Biochemist: The target is the quinol monooxygenase YgiN from Bacillales, or possibly one domain of it: MLTIIAKMIAKEGKEEETFQVLKKLIKPTQEEDGNILYNLHRQPDNPKAFFFYEVWASEEAFQAHTQSEHILRYREKMSDLLDEREVYPLSKID

The starting nanobody, numbered sequentially rather than by an antibody scheme, is: DVQLVESGGGLVQPGGSLRLSCAASESILRRNHMAWYRQGPGEQRELVAVIWLSGSTNYADSVKGRFTISRDNAKNMVYLLMSNLRPEDTAVYYCNRFDAIPWGQGTQVTVSS

Predicted structure:
Amino acid sequence: MLTIIAKMIAKEGKEEETFQVLKKLIKPTQEEDGNILYNLHRQPDNPKAFFFYEVWASEEAFQAHTQSEHILRYREKMSDLLDEREVYPLSKID
Amino acid sequence: DVQLVESGGGLVQPGGSLRLSCAASESILRRNHMAWYRQGPGEQRELVAVIWLSGSTNYADSVKGRFTISRDNAKNMVYLLMSNLRPEDTAVYYCNRFDAIPWGQGTQVTVSS
Repeated sequence: MLTIIAKMIAKEGKEEETFQVLKKLIKPTQEEDGNILYNLHRQPDNPKAFFFYEVWASEEAFQAHTQSEHILRYREKMSDLLDEREVYPLSKID
Repeated sequence: DVQLVESGGGLVQPGGSLRLSCAASESILRRNHMAWYRQGPGEQRELVAVIWLSGSTNYADSVKGRFTISRDNAKNMVYLLMSNLRPEDTAVYYCNRFDAIPWGQGTQVTVSS
């Protein structure tokens, strides 16, 4: 099983558009084979900061996700919306 | 603070080869899937190749069989070996952590007769 946190920092003035774009990823991703968890979080005191908390059954499931139609469409918009994006592959402790 | 330095671009004839290099810190290479992207004239940036932390690799259909991504953690390098180059491979090539922003300066590859 793979755990991933993805951090996105929206550009100034792009916070709401970024929210709407990221929100549209949730349902299609949760319907993908091998998605165990896919939740969008927003930092309460920083409207620019968004986090996905993701759990995938396998590396293959995550790799397929990165090539899905909904992710490819999002990726086209990413540079217009975000100042920063980072992906943290993680191992669960306990 | 992420520092990635692309190099190895240049002018090459169709059918030729180039190896691109990406210098990255040990911590970046140990913690991240790494990728090469490219952006041709008037085009959007596209993913070319990924090397996952597991060591497995994926390629865009347009480069399969011609390009090879590799990682040398001991030398803190990621490479893109490009063979049988075509004019449509002309682009600025970028190395980055997979799916990360921001981007570096890239290295120009021009394939022209």

How does it sit?

Structural biologist: Its CDR3 lies along a target strand, with Ile101 hydrogen-bonding backbone to backbone with the target's Arg85. CDR2 meets the helix bearing the target's Glu59, Phe62 and Gln63, while CDR1 reaches the target's Pro89. Every structure and every effect on binding here comes from computation, with nothing measured.

Biochemist: The nanobody's Leu53, in CDR2, rests on the target's Pro89. What does leucine 53 to tyrosine do?

Structural biologist: Predicted affinity is essentially unchanged, so the starting design stays the incumbent, our best so far. The ring meets the same proline and finds no new partner.

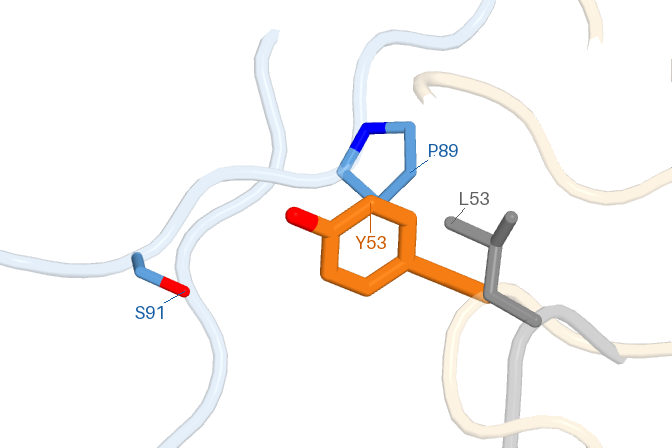
Leucine 53 to tyrosine near Pro89 and Ser91, with the old side chain gray, the new orange and target residues blue. In every panel, a dashed line is a polar contact in that particular model; only those that persist from model to model count as bonds in the text.

Biochemist: Take tryptophan 52 to glutamate, leucine 53 to phenylalanine and arginine 97 to asparagine. The old residues touch, respectively, the target's Phe62 and Gln63, Pro89, and Glu86, the last through a salt bridge.

Structural biologist: Predicted affinity falls sharply, and the nanobody cannot be placed reliably. Losing both a large ring and a charge pair may explain it, but no swap is isolated.

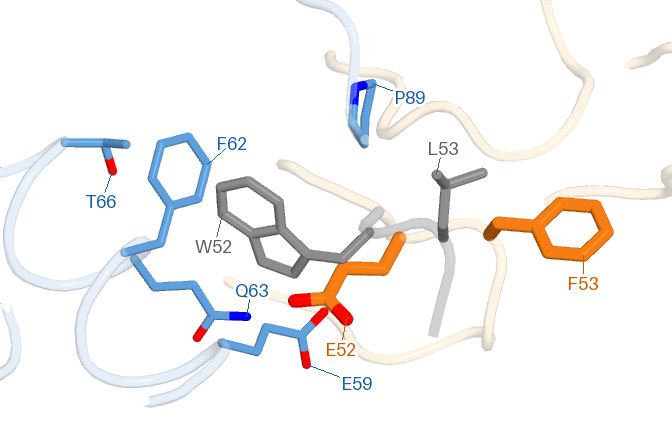
Tryptophan 52 to glutamate and leucine 53 to phenylalanine, overlaid on the incumbent's pose near Glu59, Phe62, Gln63 and Pro89.

Biochemist: What about alanine 100 to proline, where CDR3 just grazes the target's Arg85?

Structural biologist: It is a much poorer predicted binder, with no dependable placement. Proline restricts the backbone and lacks an amide hydrogen, which could disturb the neighboring strand pairing.

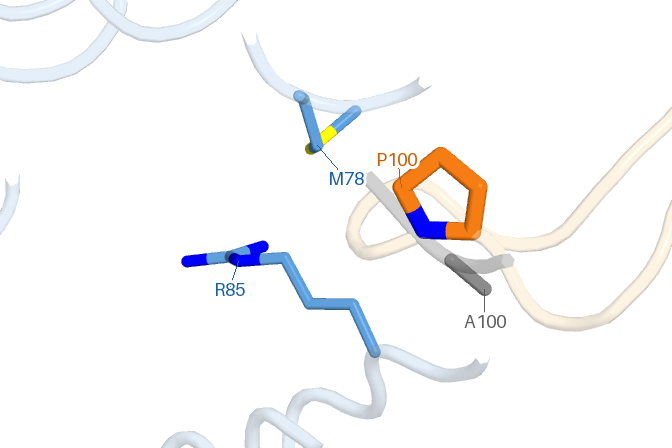
Alanine 100 to proline, overlaid on the incumbent's pose near Met78 and Arg85.

Biochemist: And tryptophan 52 to threonine alone, replacing the ring against the target's Phe62 and Gln63?

Structural biologist: Predicted affinity falls, and the binding position becomes uncertain. Threonine is probably too small to cover that helix face.

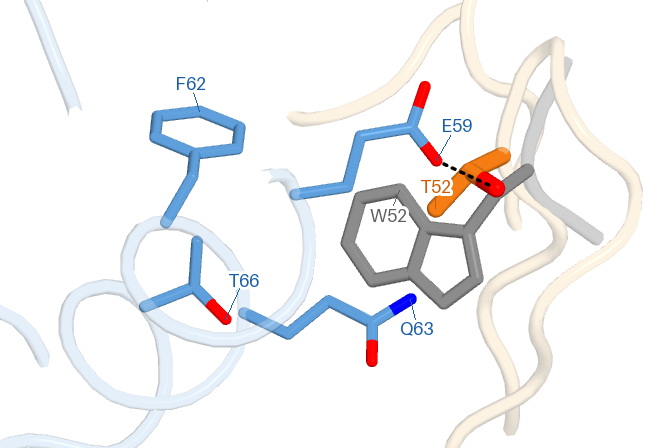
Tryptophan 52 to threonine near Glu59, Phe62, Gln63 and Thr66.

Biochemist: CDR3's Pro102 only brushes the target's Asp83. How does proline 102 to isoleucine fare?

Structural biologist: It is a far poorer predicted binder, without a settled pose. So faint a contact doesn't explain that; perhaps proline holds the loop in shape.

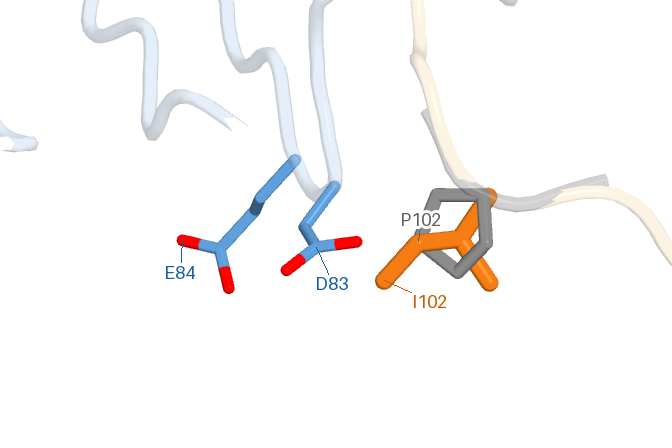
Proline 102 to isoleucine, overlaid on the incumbent's pose near Asp83 and Glu84.

Biochemist: Suppose we pair arginine 97 to leucine with proline 102 to alanine, at the target's Glu86 and Asp83 respectively.

Structural biologist: Predicted affinity falls steeply, and no convincing complex emerges. Leucine cannot form the salt bridge and alanine is more flexible than proline; either could be responsible.

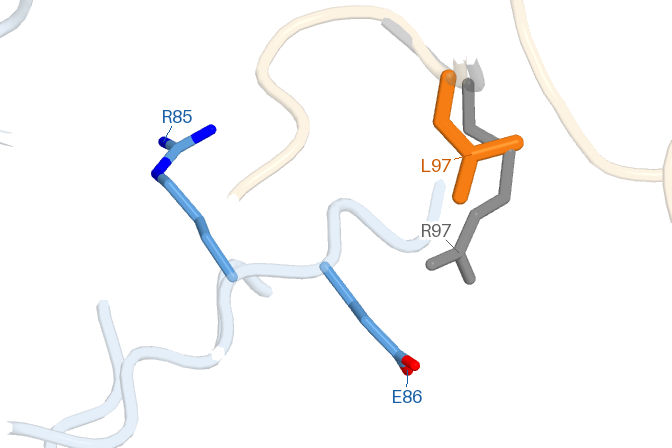
Arginine 97 to leucine, overlaid on the incumbent's pose near Arg85 and Glu86.

Biochemist: Next come arginine 31 to leucine, asparagine 32 to tyrosine and phenylalanine 98 to proline. The CDR1 pair skim the target's Pro89 and Val87, while CDR3's Phe98 leans on its Thr66.

Structural biologist: This variant is a much poorer predicted binder, and its placement is unclear. Proline might distort CDR3, though the three effects cannot be separated.

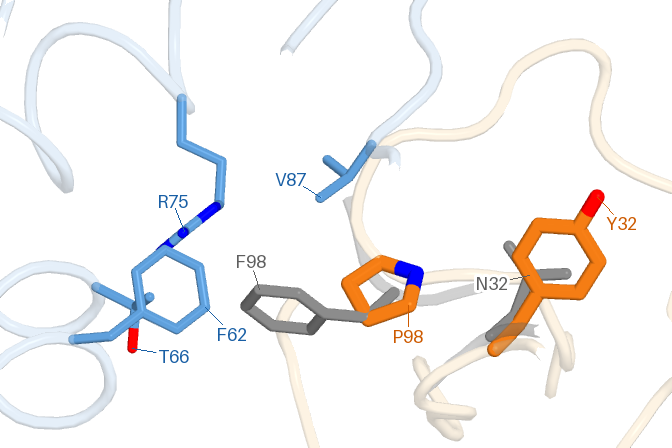
Phenylalanine 98 to proline and asparagine 32 to tyrosine, overlaid on the incumbent's pose near Phe62, Thr66 and Val87.

Biochemist: What if that ring against the target's Thr66 changes alone, phenylalanine 98 to valine?

Structural biologist: Predicted affinity holds about level, and the incumbent stays. Valine meets the target's Phe62 instead. Elsewhere, the nanobody's Gln44 gains a hydrogen bond to the target's Glu76, while CDR3 loses some packing along the strand. The ring seems dispensable.

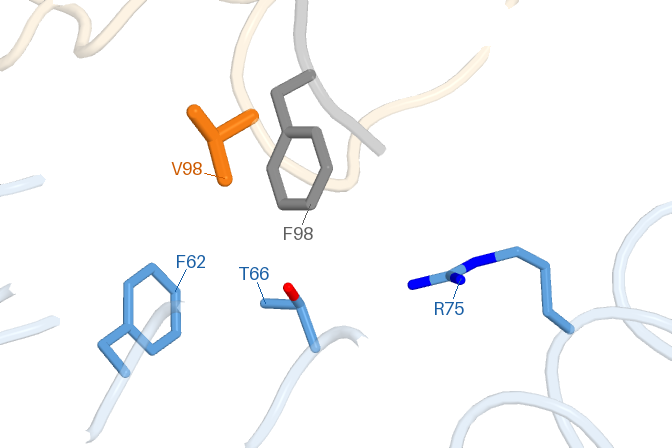
Phenylalanine 98 to valine near Phe62, Thr66 and Arg75.

Biochemist: CDR3's Asp99 forms salt bridges with the target's Arg75 and Arg85, plus a backbone hydrogen bond to Arg85. What of aspartate 99 to asparagine?

Structural biologist: Predicted affinity falls a long way, leaving no trustworthy pose. Asparagine is similar in size but neutral, so the negative charge between those arginines probably matters.

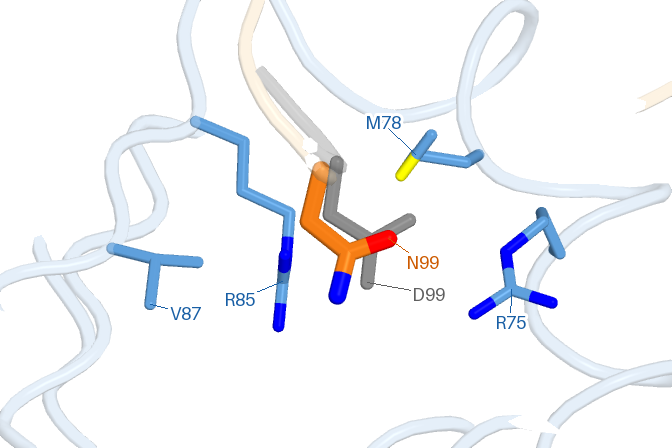
Aspartate 99 to asparagine, overlaid on the incumbent's pose near Arg75 and Arg85.

Biochemist: Consider asparagine 32 to phenylalanine alone, where CDR1 hardly reaches the target's Val87.

Structural biologist: That is a far better predicted binder, and the new incumbent. The ring lies against the target's Glu86 and Tyr88, probably burying strand surface that asparagine leaves uncovered. The nanobody's Asp99 loses some packing against Arg85.

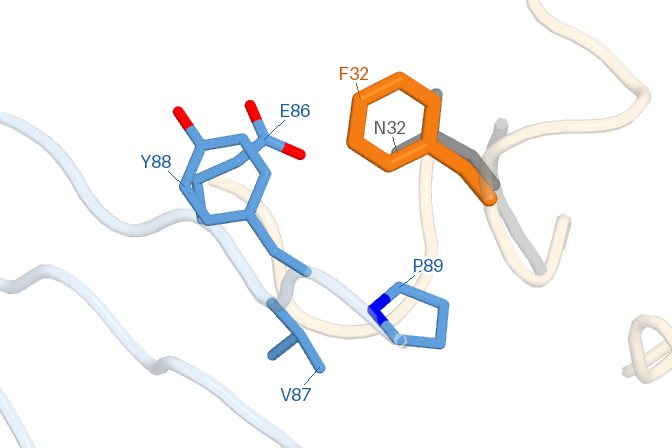
Asparagine 32 to phenylalanine near Glu86, Val87 and Tyr88.

Biochemist: On that background, take histidine 33 to phenylalanine and tryptophan 52 to tyrosine. CDR1's histidine touches the target's Pro89, and the tryptophan now covers its Glu59, Phe62 and Gln63.

Structural biologist: Predicted affinity hardly moves, so neither is kept. Phe33 adds the target's Leu2, Ile4 and Phe62, and Tyr52 retains the tryptophan's partners. A gain at one position might mask a loss at the other.

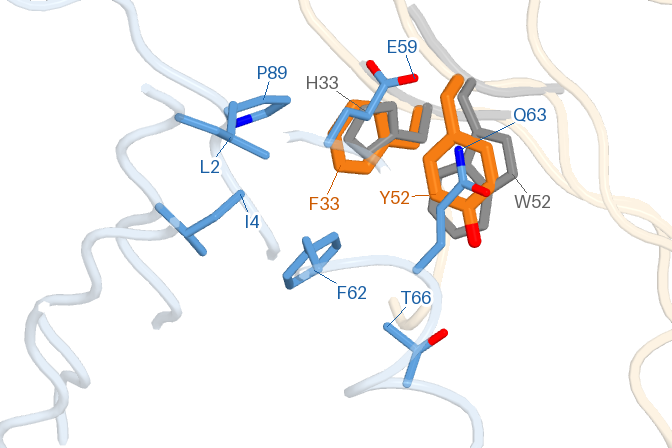
Tryptophan 52 to tyrosine and histidine 33 to phenylalanine near Leu2, Ile4, Phe62, Gln63 and Pro89.

Biochemist: How about isoleucine 101 to tyrosine with proline 102 to glycine? Besides its backbone pairing, the isoleucine nestles among the target's Met78, Leu82, Glu84 and Arg85; the proline skims Asp83.

Structural biologist: The result is a much poorer predicted binder that cannot be positioned with confidence. Tyrosine may crowd that niche, or glycine may loosen the loop.

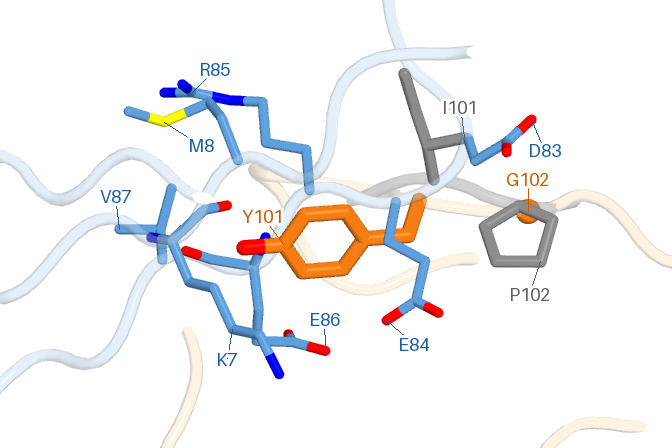
Isoleucine 101 to tyrosine and proline 102 to glycine, overlaid on the incumbent's pose near Asp83, Glu84 and Arg85.

Biochemist: Now tryptophan 52 to leucine, leucine 53 to arginine and aspartate 99 to glycine, at the target's Phe62 helix, Pro89 and Arg75 respectively?

Structural biologist: Predicted affinity falls heavily, with no clear docking position. Losing the ring and the acid fits the earlier single swaps, though each one's share is unknown.

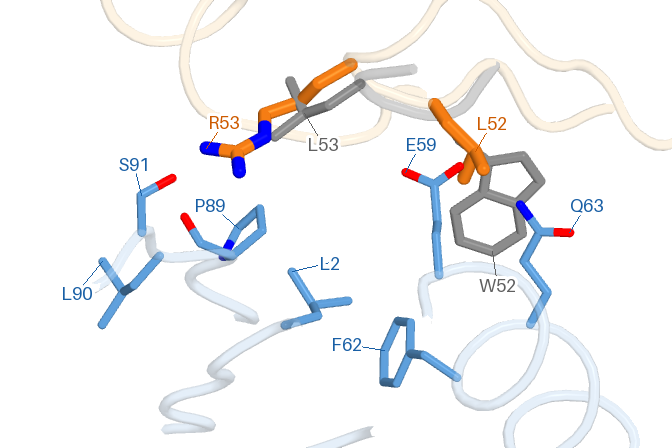
Tryptophan 52 to leucine and leucine 53 to arginine, overlaid on the incumbent's pose near Glu59, Phe62 and Pro89.

Biochemist: And histidine 33 to isoleucine, beside the target's Pro89, with tryptophan 52 to asparagine, against that same helix?

Structural biologist: It is a poorer predicted binder. Ile33 touches the target's Phe62 and Pro89. Asn52 keeps Glu59 and hydrogen-bonds to Gln63, which loses its bond to the nanobody's Ser56. Asparagine also leaves Phe62, and polar contact may not replace the ring's broad cover.

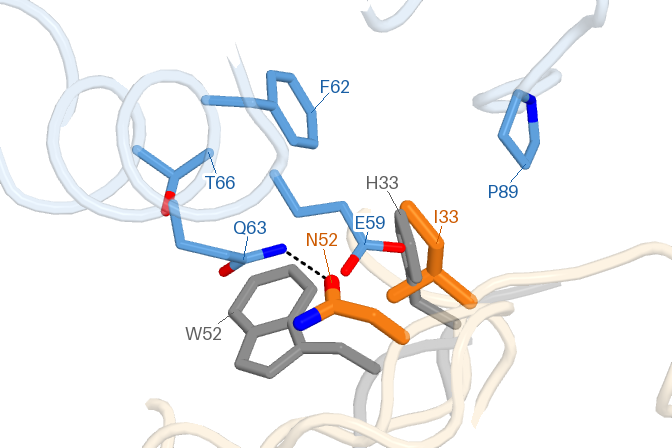
Tryptophan 52 to asparagine and histidine 33 to isoleucine near Phe62, Gln63 and Pro89.

Biochemist: Take serine 54 to aspartate, serine 56 to aspartate and phenylalanine 98 to alanine. Both CDR2 serines hydrogen-bond to the target's Glu59, Ser56 also to Gln63, and the ring touches Thr66.

Structural biologist: Predicted affinity falls drastically, and the pose is unresolved. Two acids facing a glutamate would be expected to repel it, though alanine may contribute.

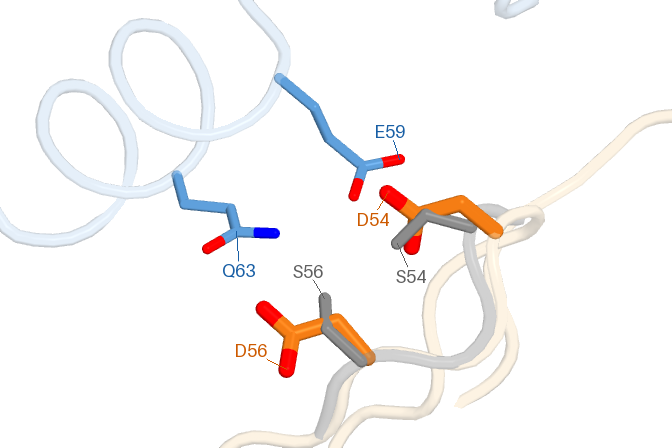
Serines 54 and 56 to aspartate, overlaid on the incumbent's pose near Glu59 and Gln63.

Biochemist: What about serine 54 to aspartate, at the target's Glu59, with alanine 100 to threonine, which borders its Arg85 and Glu86?

Structural biologist: Predicted affinity falls. Asp54 loses the hydrogen bonds and sits near the target's Glu59 and Glu60, while Thr100 stays peripheral. The nanobody's Phe32, Trp52 and Arg97 each lose some packing. Repulsion is plausible, but not isolated.

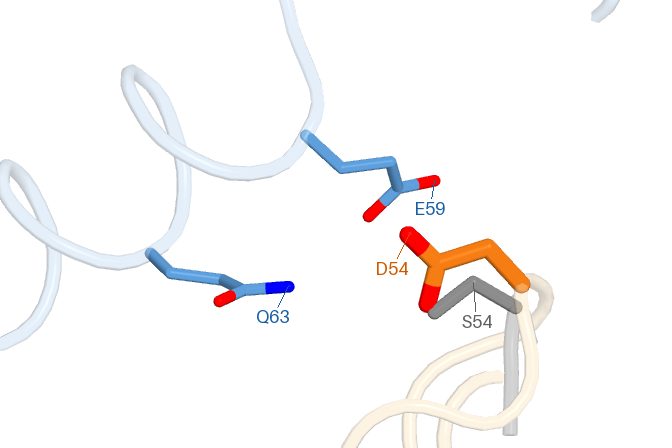
Serine 54 to aspartate near Glu59 and Gln63.

Biochemist: Then there is histidine 33 to phenylalanine, at the target's Pro89, with glycine 55 to asparagine, a CDR2 position lacking any steady contact.

Structural biologist: This is a better predicted binder and becomes the incumbent. Phe33 fits among the target's Ile4, Phe62, Val87 and Pro89, while Asn55 finds no lasting partner. That points to hydrophobic packing, although asparagine could act through loop shape.

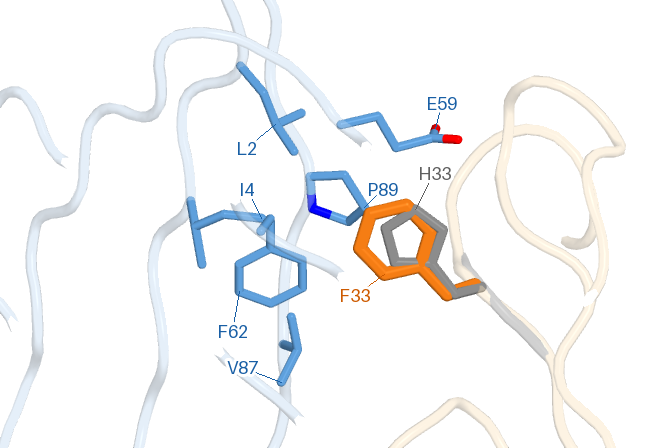
Histidine 33 to phenylalanine near Ile4, Phe62, Val87 and Pro89.

Biochemist: What of serine 56 to threonine, asparagine 58 to threonine and phenylalanine 98 to leucine? The serine bonds to the target's Glu59 and Gln63, the asparagine grazes Gln63, and the ring meets Thr66.

Structural biologist: Predicted affinity rises, and all three are kept. Thr56 bonds only to Gln63, while Thr58 and Leu98 touch the target lightly. The nanobody's Asp99 gains the target's Met78 but loses its salt bridge to Arg85, and Phe33 loses Val87. These contacts don't explain the gain.

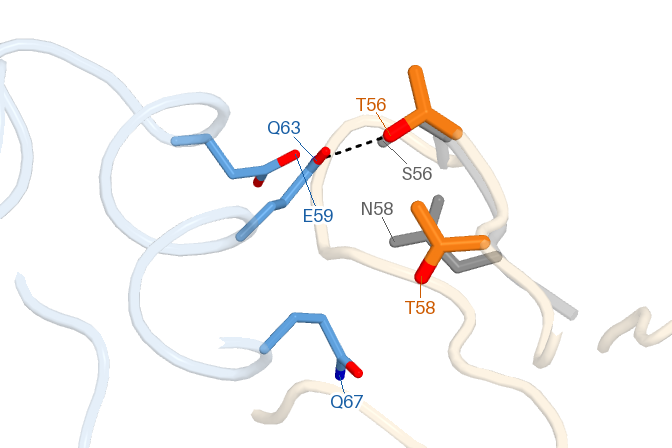
Serine 56 and asparagine 58 to threonine near Glu59, Gln63 and Gln67.

Biochemist: Which design comes out best overall?

Structural biologist: That last variant, a far better predicted binder than the start, with a confidently modelled interface. It carries forward Phe32, Phe33, Asn55, Thr56, Thr58 and Leu98: DVQLVESGGGLVQPGGSLRLSCAASESILRRFFMAWYRQGPGEQRELVAVIWLSNTTTYADSVKGRFTISRDNAKNMVYLLMSNLRPEDTAVYYCNRLDAIPWGQGTQVTVSS

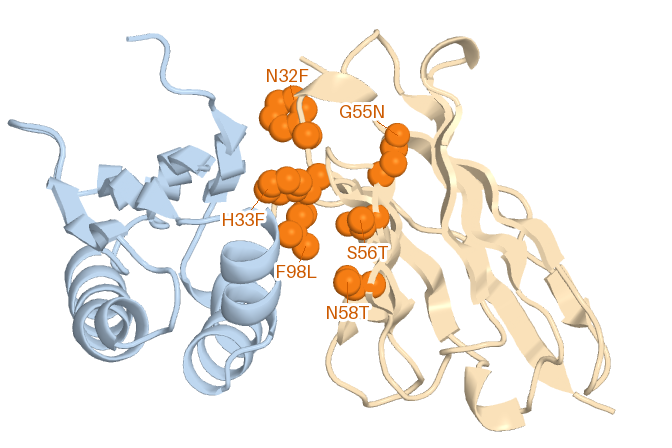
The final complex, with the target pale blue, the nanobody pale orange and side chains differing from the start as orange spheres.

Biochemist: So what does this target want from a binder?

Structural biologist: The predictions favor aromatic rings at three nanobody positions: phenylalanine at 32 against the target's Glu86 and Tyr88, probably another at 33 among Ile4, Phe62 and Pro89, and a large ring at 52 over the helix. They favor keeping CDR3's Asp99 opposite the target's Arg75 and, less certainly, Arg97 opposite Glu86 and Ile101 against Met78 and Leu82. Small hydroxyl side chains at 54 and 56 suit the target's Glu59 and Gln63, while 53 and 98 tolerate some hydrophobic variety. They disfavor acids facing Glu59, a small residue at 52, a neutral one at 99, proline at 100 and replacing Pro102.